User: How can a nanobody grip helices that mix greasy side chains with charged and polar ones? The target is a bacterial SEL1-like repeat protein.

Target sequence: MRTSIVVISCVLLSANAALAQDCKDGLAAYATEDYPKAVTIFQPLAAKGDDCAQYQLGEMYMQGKGVPQDKARALELFKKAAAQGNQKAKLMAGFLERK

Starting nanobody: QVQLQESGGGLVQAGGSLRLSCAASGSSISGDIVGWYRQAPGKEREFVAAILSSELIDYADSVKGRFTISRDNAKNTVYLQMNSLKPEDTAVYYCAVFGLLANSPEYWGQGTQVTVSS

Model: It has to cover nonpolar surface, such as target L91, M92 and F95, while leaving groups like target K88 a partner or access to water. All structures and binding effects here are computed rather than measured. Numbering is sequential along each chain, not by an antibody scheme. Mutations are in the binder, and each step is compared with the working design, initially the starting nanobody.

User: In CDR3, F98 lies against target Q87, K88 and L91, while A102 grazes K88. Would the binder bind better or worse after F98G and A102V?

Model: Much worse, the prediction says, with no reliable placement on the target. Losing the ring probably leaves a hollow, though the valine may contribute.

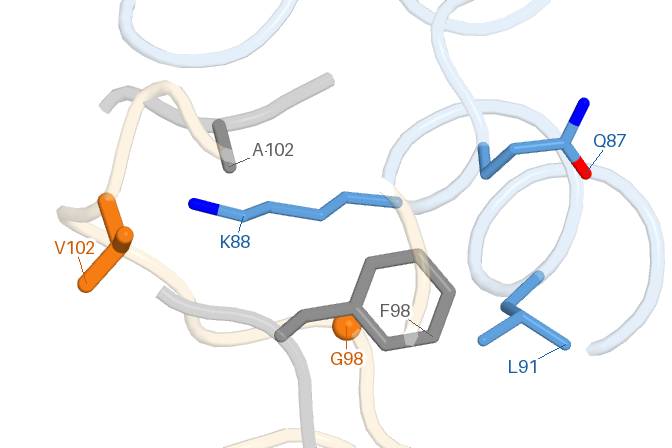
F98G and A102V by target Q87, K88 and L91, with old side chains gray, new ones orange and target residues blue. Throughout, dashed lines are the polar contacts of just the one model drawn; the text goes by what most predictions agree on, which may be fewer bonds.

User: I57 in CDR2 brushes target F95, and S104 rests on target Q87. Is the I57M, S104A variant stronger or weaker?

Model: Neither; it is predicted to be about on par, so the working design stays. Both contacts persist, suggesting that the serine hydroxyl adds little in this pose.

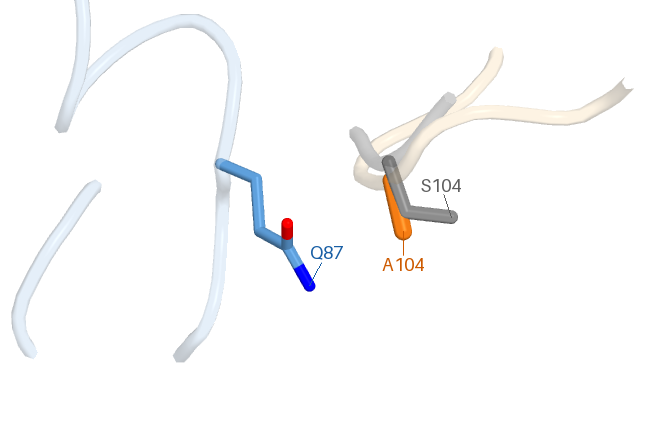
S104A beside target Q87.

User: What would you expect from D32N, I57T, G99L and E106D? D32 and E106 have no steady contact, I57 brushes target F95, and G99 makes a backbone hydrogen bond to target K88.

Model: Expect much stronger binding, so this becomes the working design. The pose shifts and D106 forms a salt bridge with target K88, which L99 only grazes. N32 stays free and T57 still brushes F95. Binder I33 moves to target L91, F47 to target R98, and A102 reaches target C52. The new charge pair may help, but no mutation is isolated.

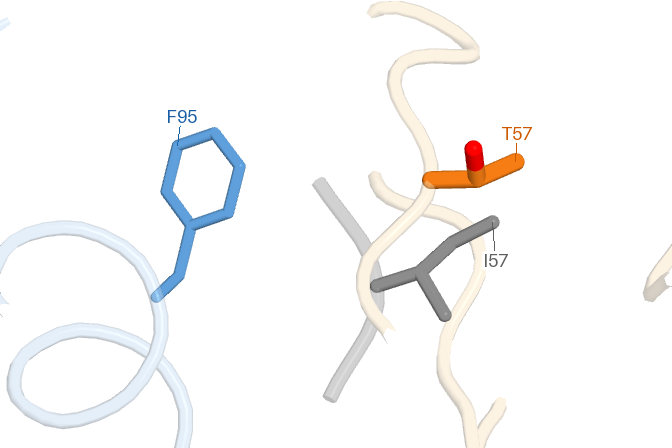
I57T beside target F95.

User: D58 now touches target F95 and salt-bridges target R98, which Y59 skims. Binder F98 covers target K88 and L91, and S104 has a backbone hydrogen bond to K88. Does D58N, Y59F, F98L, S104V outperform the working design?

Model: No, it is predicted to underperform badly. N58 touches target G94 and F95 without the salt bridge, L98 keeps only L91, V104 loses the hydrogen bond, and F59 still skims R98. Losing both charge pairing and aromatic surface is a plausible cause.

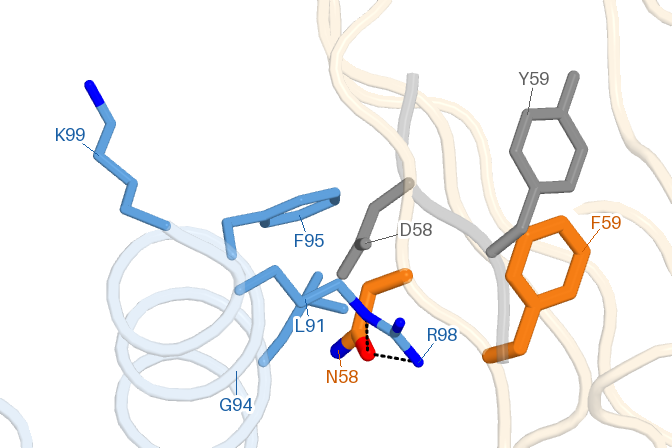
D58N and Y59F near target F95 and R98.

User: L56 sits against target F95, and D106 pairs with target K88. How do L56H and D106L look for binding?

Model: Very poor: predicted binding deteriorates and no dependable pose emerges. The chemistry may be mismatched at both sites, with a more polar group by the ring and a greasy one by the lysine's charge.

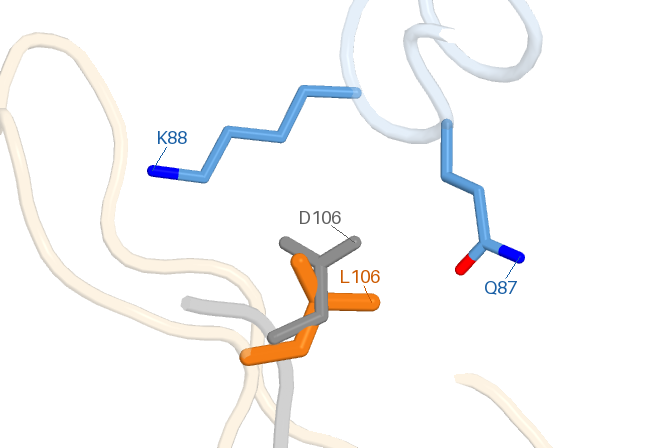
D106L near target Q87 and K88.

User: How would D58N and L100D change the interaction? D58 contacts target F95 and R98, while L100 lightly touches target Y55 and Q56.

Model: They are predicted to weaken it greatly, leaving the pose uncertain. Asparagine cannot form the salt bridge, and aspartate at 100 could be costly to pull out of water.

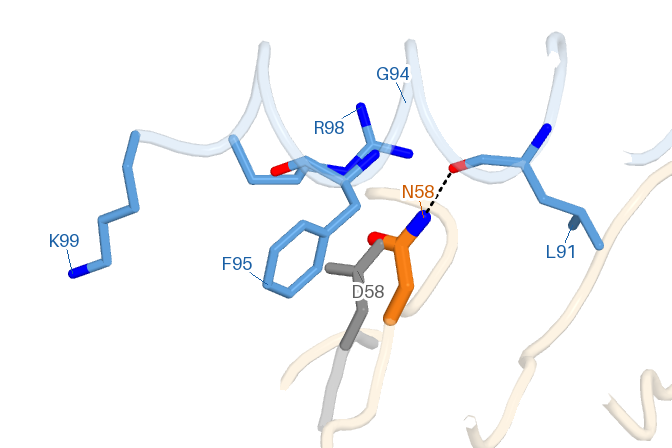
D58N near target F95 and R98.

User: L52 lies on target M92 and F95, and T57 grazes F95. Better or worse after L52N and T57Y?

Model: Far worse, apparently, with no convincing complex modelled. An amide is probably a poor substitute for leucine on this greasy patch, although the bulky tyrosine could also interfere.

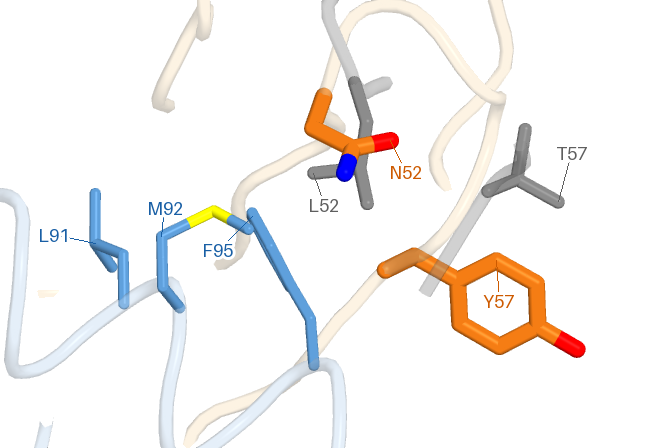
L52N and T57Y by target L91, M92 and F95.

User: Is D58N with L100T stronger or weaker? Again, D58 pairs with target R98 and L100 skims target Y55 and Q56.

Model: Much weaker in the prediction, and the pose is unresolved. An uncharged residue at 100 fares no better, which casts suspicion on the shared D58N, though both variants also lose the leucine.

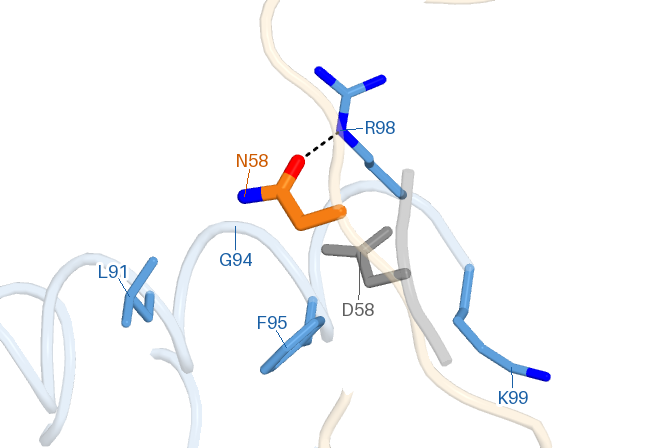
D58N beside target G94, F95 and R98.

User: What would you expect from L56D and F98L, with L56 against target F95 and binder F98 against target K88 and L91?

Model: Expect weaker binding. D56 keeps F95 and reaches target K99, but L98 retains only a glancing contact with L91. Backbone hydrogen bonds appear from binder L99 to K88 and L100 to target Y55, yet seem not to offset the lost nonpolar coverage.

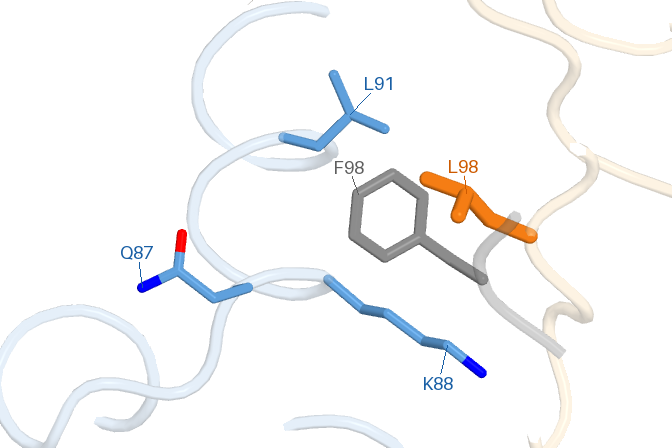
F98L by target Q87, K88 and L91.

User: Does L56I, T57V, F98Y, D106S outperform the working design? L56 and, faintly, T57 touch target F95; F98 covers target K88 and L91; D106 pairs with K88.

Model: No, it falls far short in the prediction. I56 and V57 keep their contacts and Y98 adds target Q87, but S106 has no steady partner. The pose shifts, separating binder D58 from target R98. Disrupted charge pairing may outweigh the preserved ring.

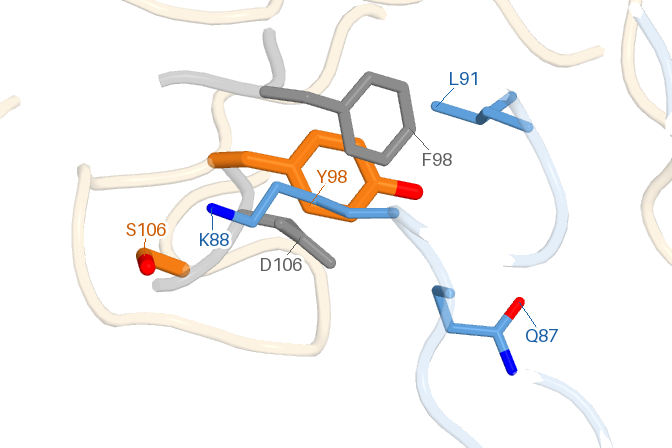
F98Y and D106S near target Q87, K88 and L91.

User: Neither S28 in CDR1 nor E55 in CDR2 steadily touches the target. How do S28T and E55R look?

Model: Promising: predicted binding improves, and this becomes the working design. Neither new residue makes steady contact, so the contacts don't directly explain the gain. Elsewhere, binder I33 adds target M92 and F95, F47 returns to target L91, and D58 trades target R98 for a salt bridge with target K99.

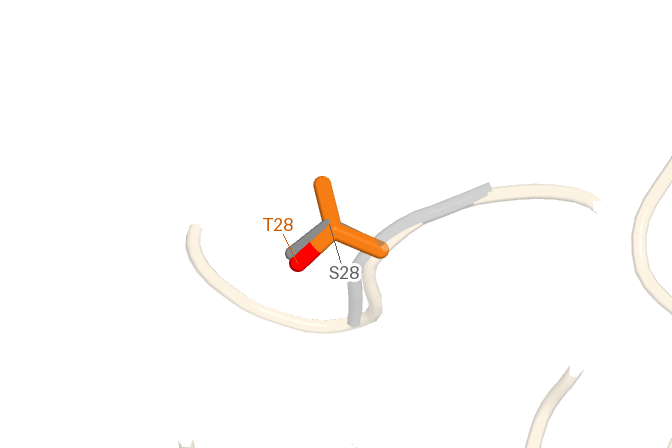
S28T, with the old binder laid onto the new pose and no target residue close enough to draw.

User: How would V34A, T57I, L99G and S104G change the interaction? V34 has no steady contact, T57 skims target F95 and K99, and binder L99 and S104 have backbone hydrogen bonds to target K88.

Model: They are predicted to weaken it sharply. A34 stays out of contact, G99 keeps its bond and I57 gains a backbone bond to target R98, but G104 merely brushes target Q87. The pose shifts, breaking D58's salt bridge. The glycines may loosen CDR3.

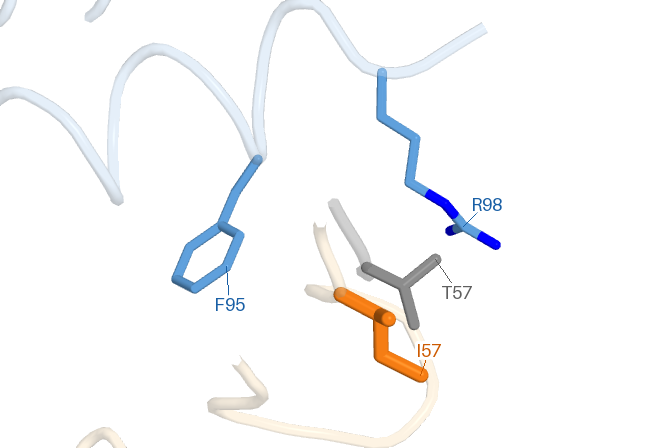
T57I near target F95 and R98.

User: Take T57I, L99G and S104G from those same contacts, with D106E, where D106 now only grazes target K88. Better or worse?

Model: Much worse, as modelled. G99 and G104 behave as before, I57 skims target F95 and R98, and E106 has no steady contact. The pose again shifts and D58 loses target K99, pointing to the shared mutations rather than V34A.

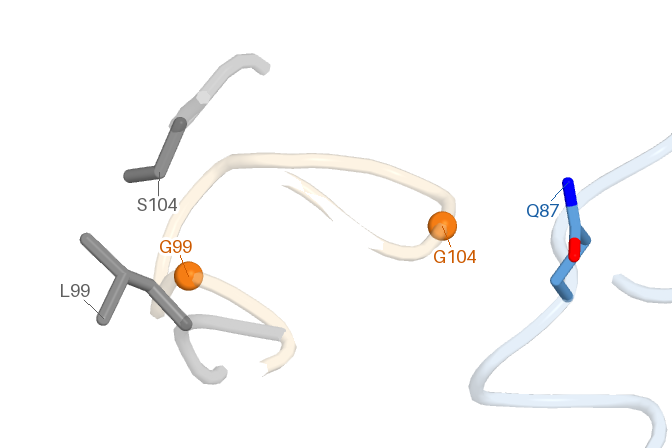
L99G and S104G near target Q87, with the old binder laid onto the new pose.

User: D58 touches target G94, F95 and K99. Binder L99 and L100 have backbone bonds to target K88 and Y55 respectively, and N103 rests on target L27. Is D58S, L99I, L100R, N103D stronger or weaker?

Model: Far weaker by prediction, with no trustworthy pose. Serine gives up the salt bridge, while new charges in CDR3 may be hard to bury. Their effects cannot be separated.

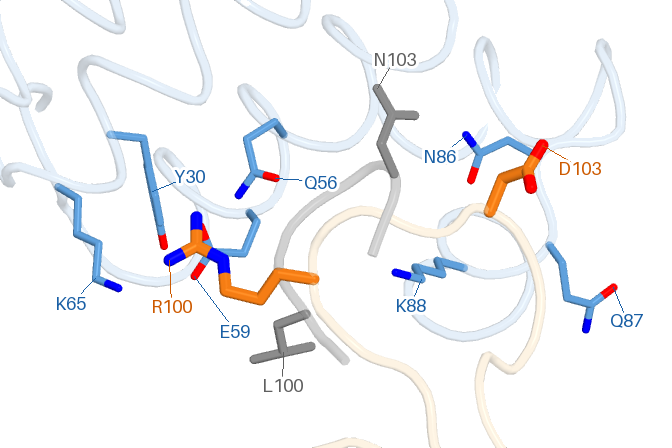
N103D and L100R laid onto the earlier pose, near target Y30, Q56, E59 and K88.

User: What would you expect from L99G and L101V? Both leucines have backbone bonds to target K88, and L101 also lies against target L27 and Y30.

Model: Expect much weaker binding, with the pose in doubt. Valine has less reach, and glycine may relax the loop. Every return to G99 has lost ground, though always alongside other mutations.

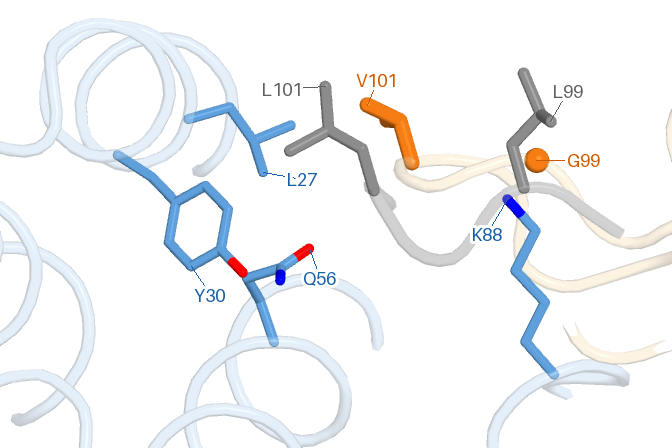
L101V and L99G laid onto the earlier pose, near target L27, Y30 and K88.

User: Does L52I, T57P, L99P, L100W outperform the working design? L52 touches target M62, M92 and F95, T57 skims F95 and target K99, and L99 and L100 make their backbone bonds to target K88 and Y55.

Model: No, it is predicted to underperform greatly. W100 keeps its bond and adds target E59 and M92, while I52 swaps M62 for target L91. However, P57 loses contact, P99 loses its bond, and binder I33 and A50 leave F95. The prolines may distort both loops.

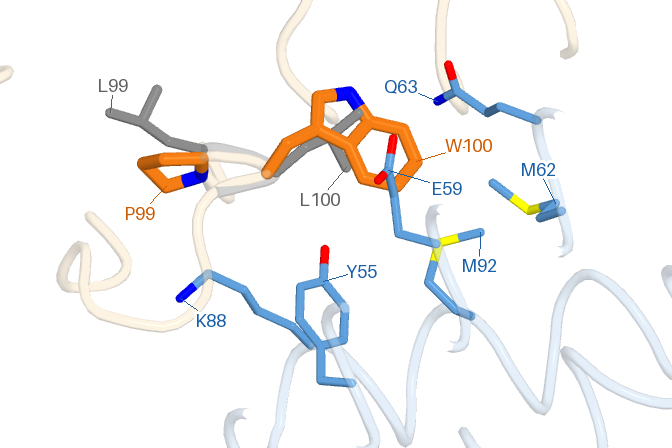
L100W and L99P near target Y55, E59, K88 and M92.

User: Which design is best overall?

Model: The one carrying S28T, D32N, E55R, I57T, G99L and E106D. It is predicted to bind far better than the start, with a confidently modelled interface.

Final sequence: QVQLQESGGGLVQAGGSLRLSCAASGSTISGNIVGWYRQAPGKEREFVAAILSSRLTDYADSVKGRFTISRDNAKNTVYLQMNSLKPEDTAVYYCAVFLLLANSPDYWGQGTQVTVSS

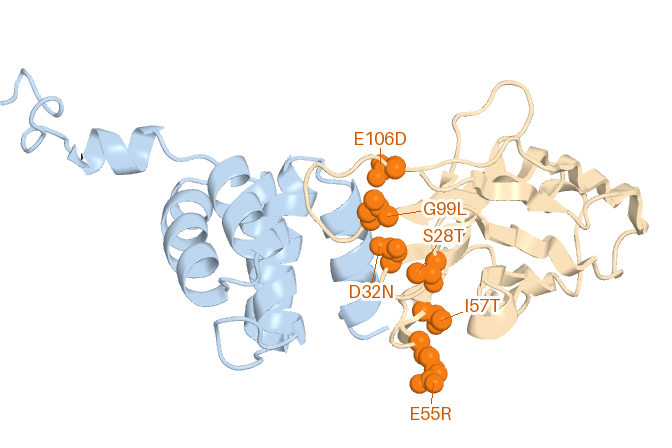
The final complex, with the target pale blue, the binder pale orange and changed side chains as orange spheres.

User: So what does this target want from a binder?

Model: The predictions favor nonpolar side chains at binder I33, F47, A50, L52 and L56, covering target L91, M92 and F95, with an aspartate at 58 that can reach target R98 or K99. They favor phenylalanine at binder 98 against target K88 and L91, and leucine at 101 against target L27 and Y30.

They also favor a CDR3 shaped for backbone hydrogen bonds: L99, L101 and S104 to target K88, L100 to target Y55, and A102 to target Q56. Aspartate is favored at 106, though its salt bridge does not persist.

They argue against neutralizing D58, shrinking F98, putting polar residues at 52 or 56, and placing glycine or proline at 99. Because mutations always come in groups here, each of these preferences remains an inference.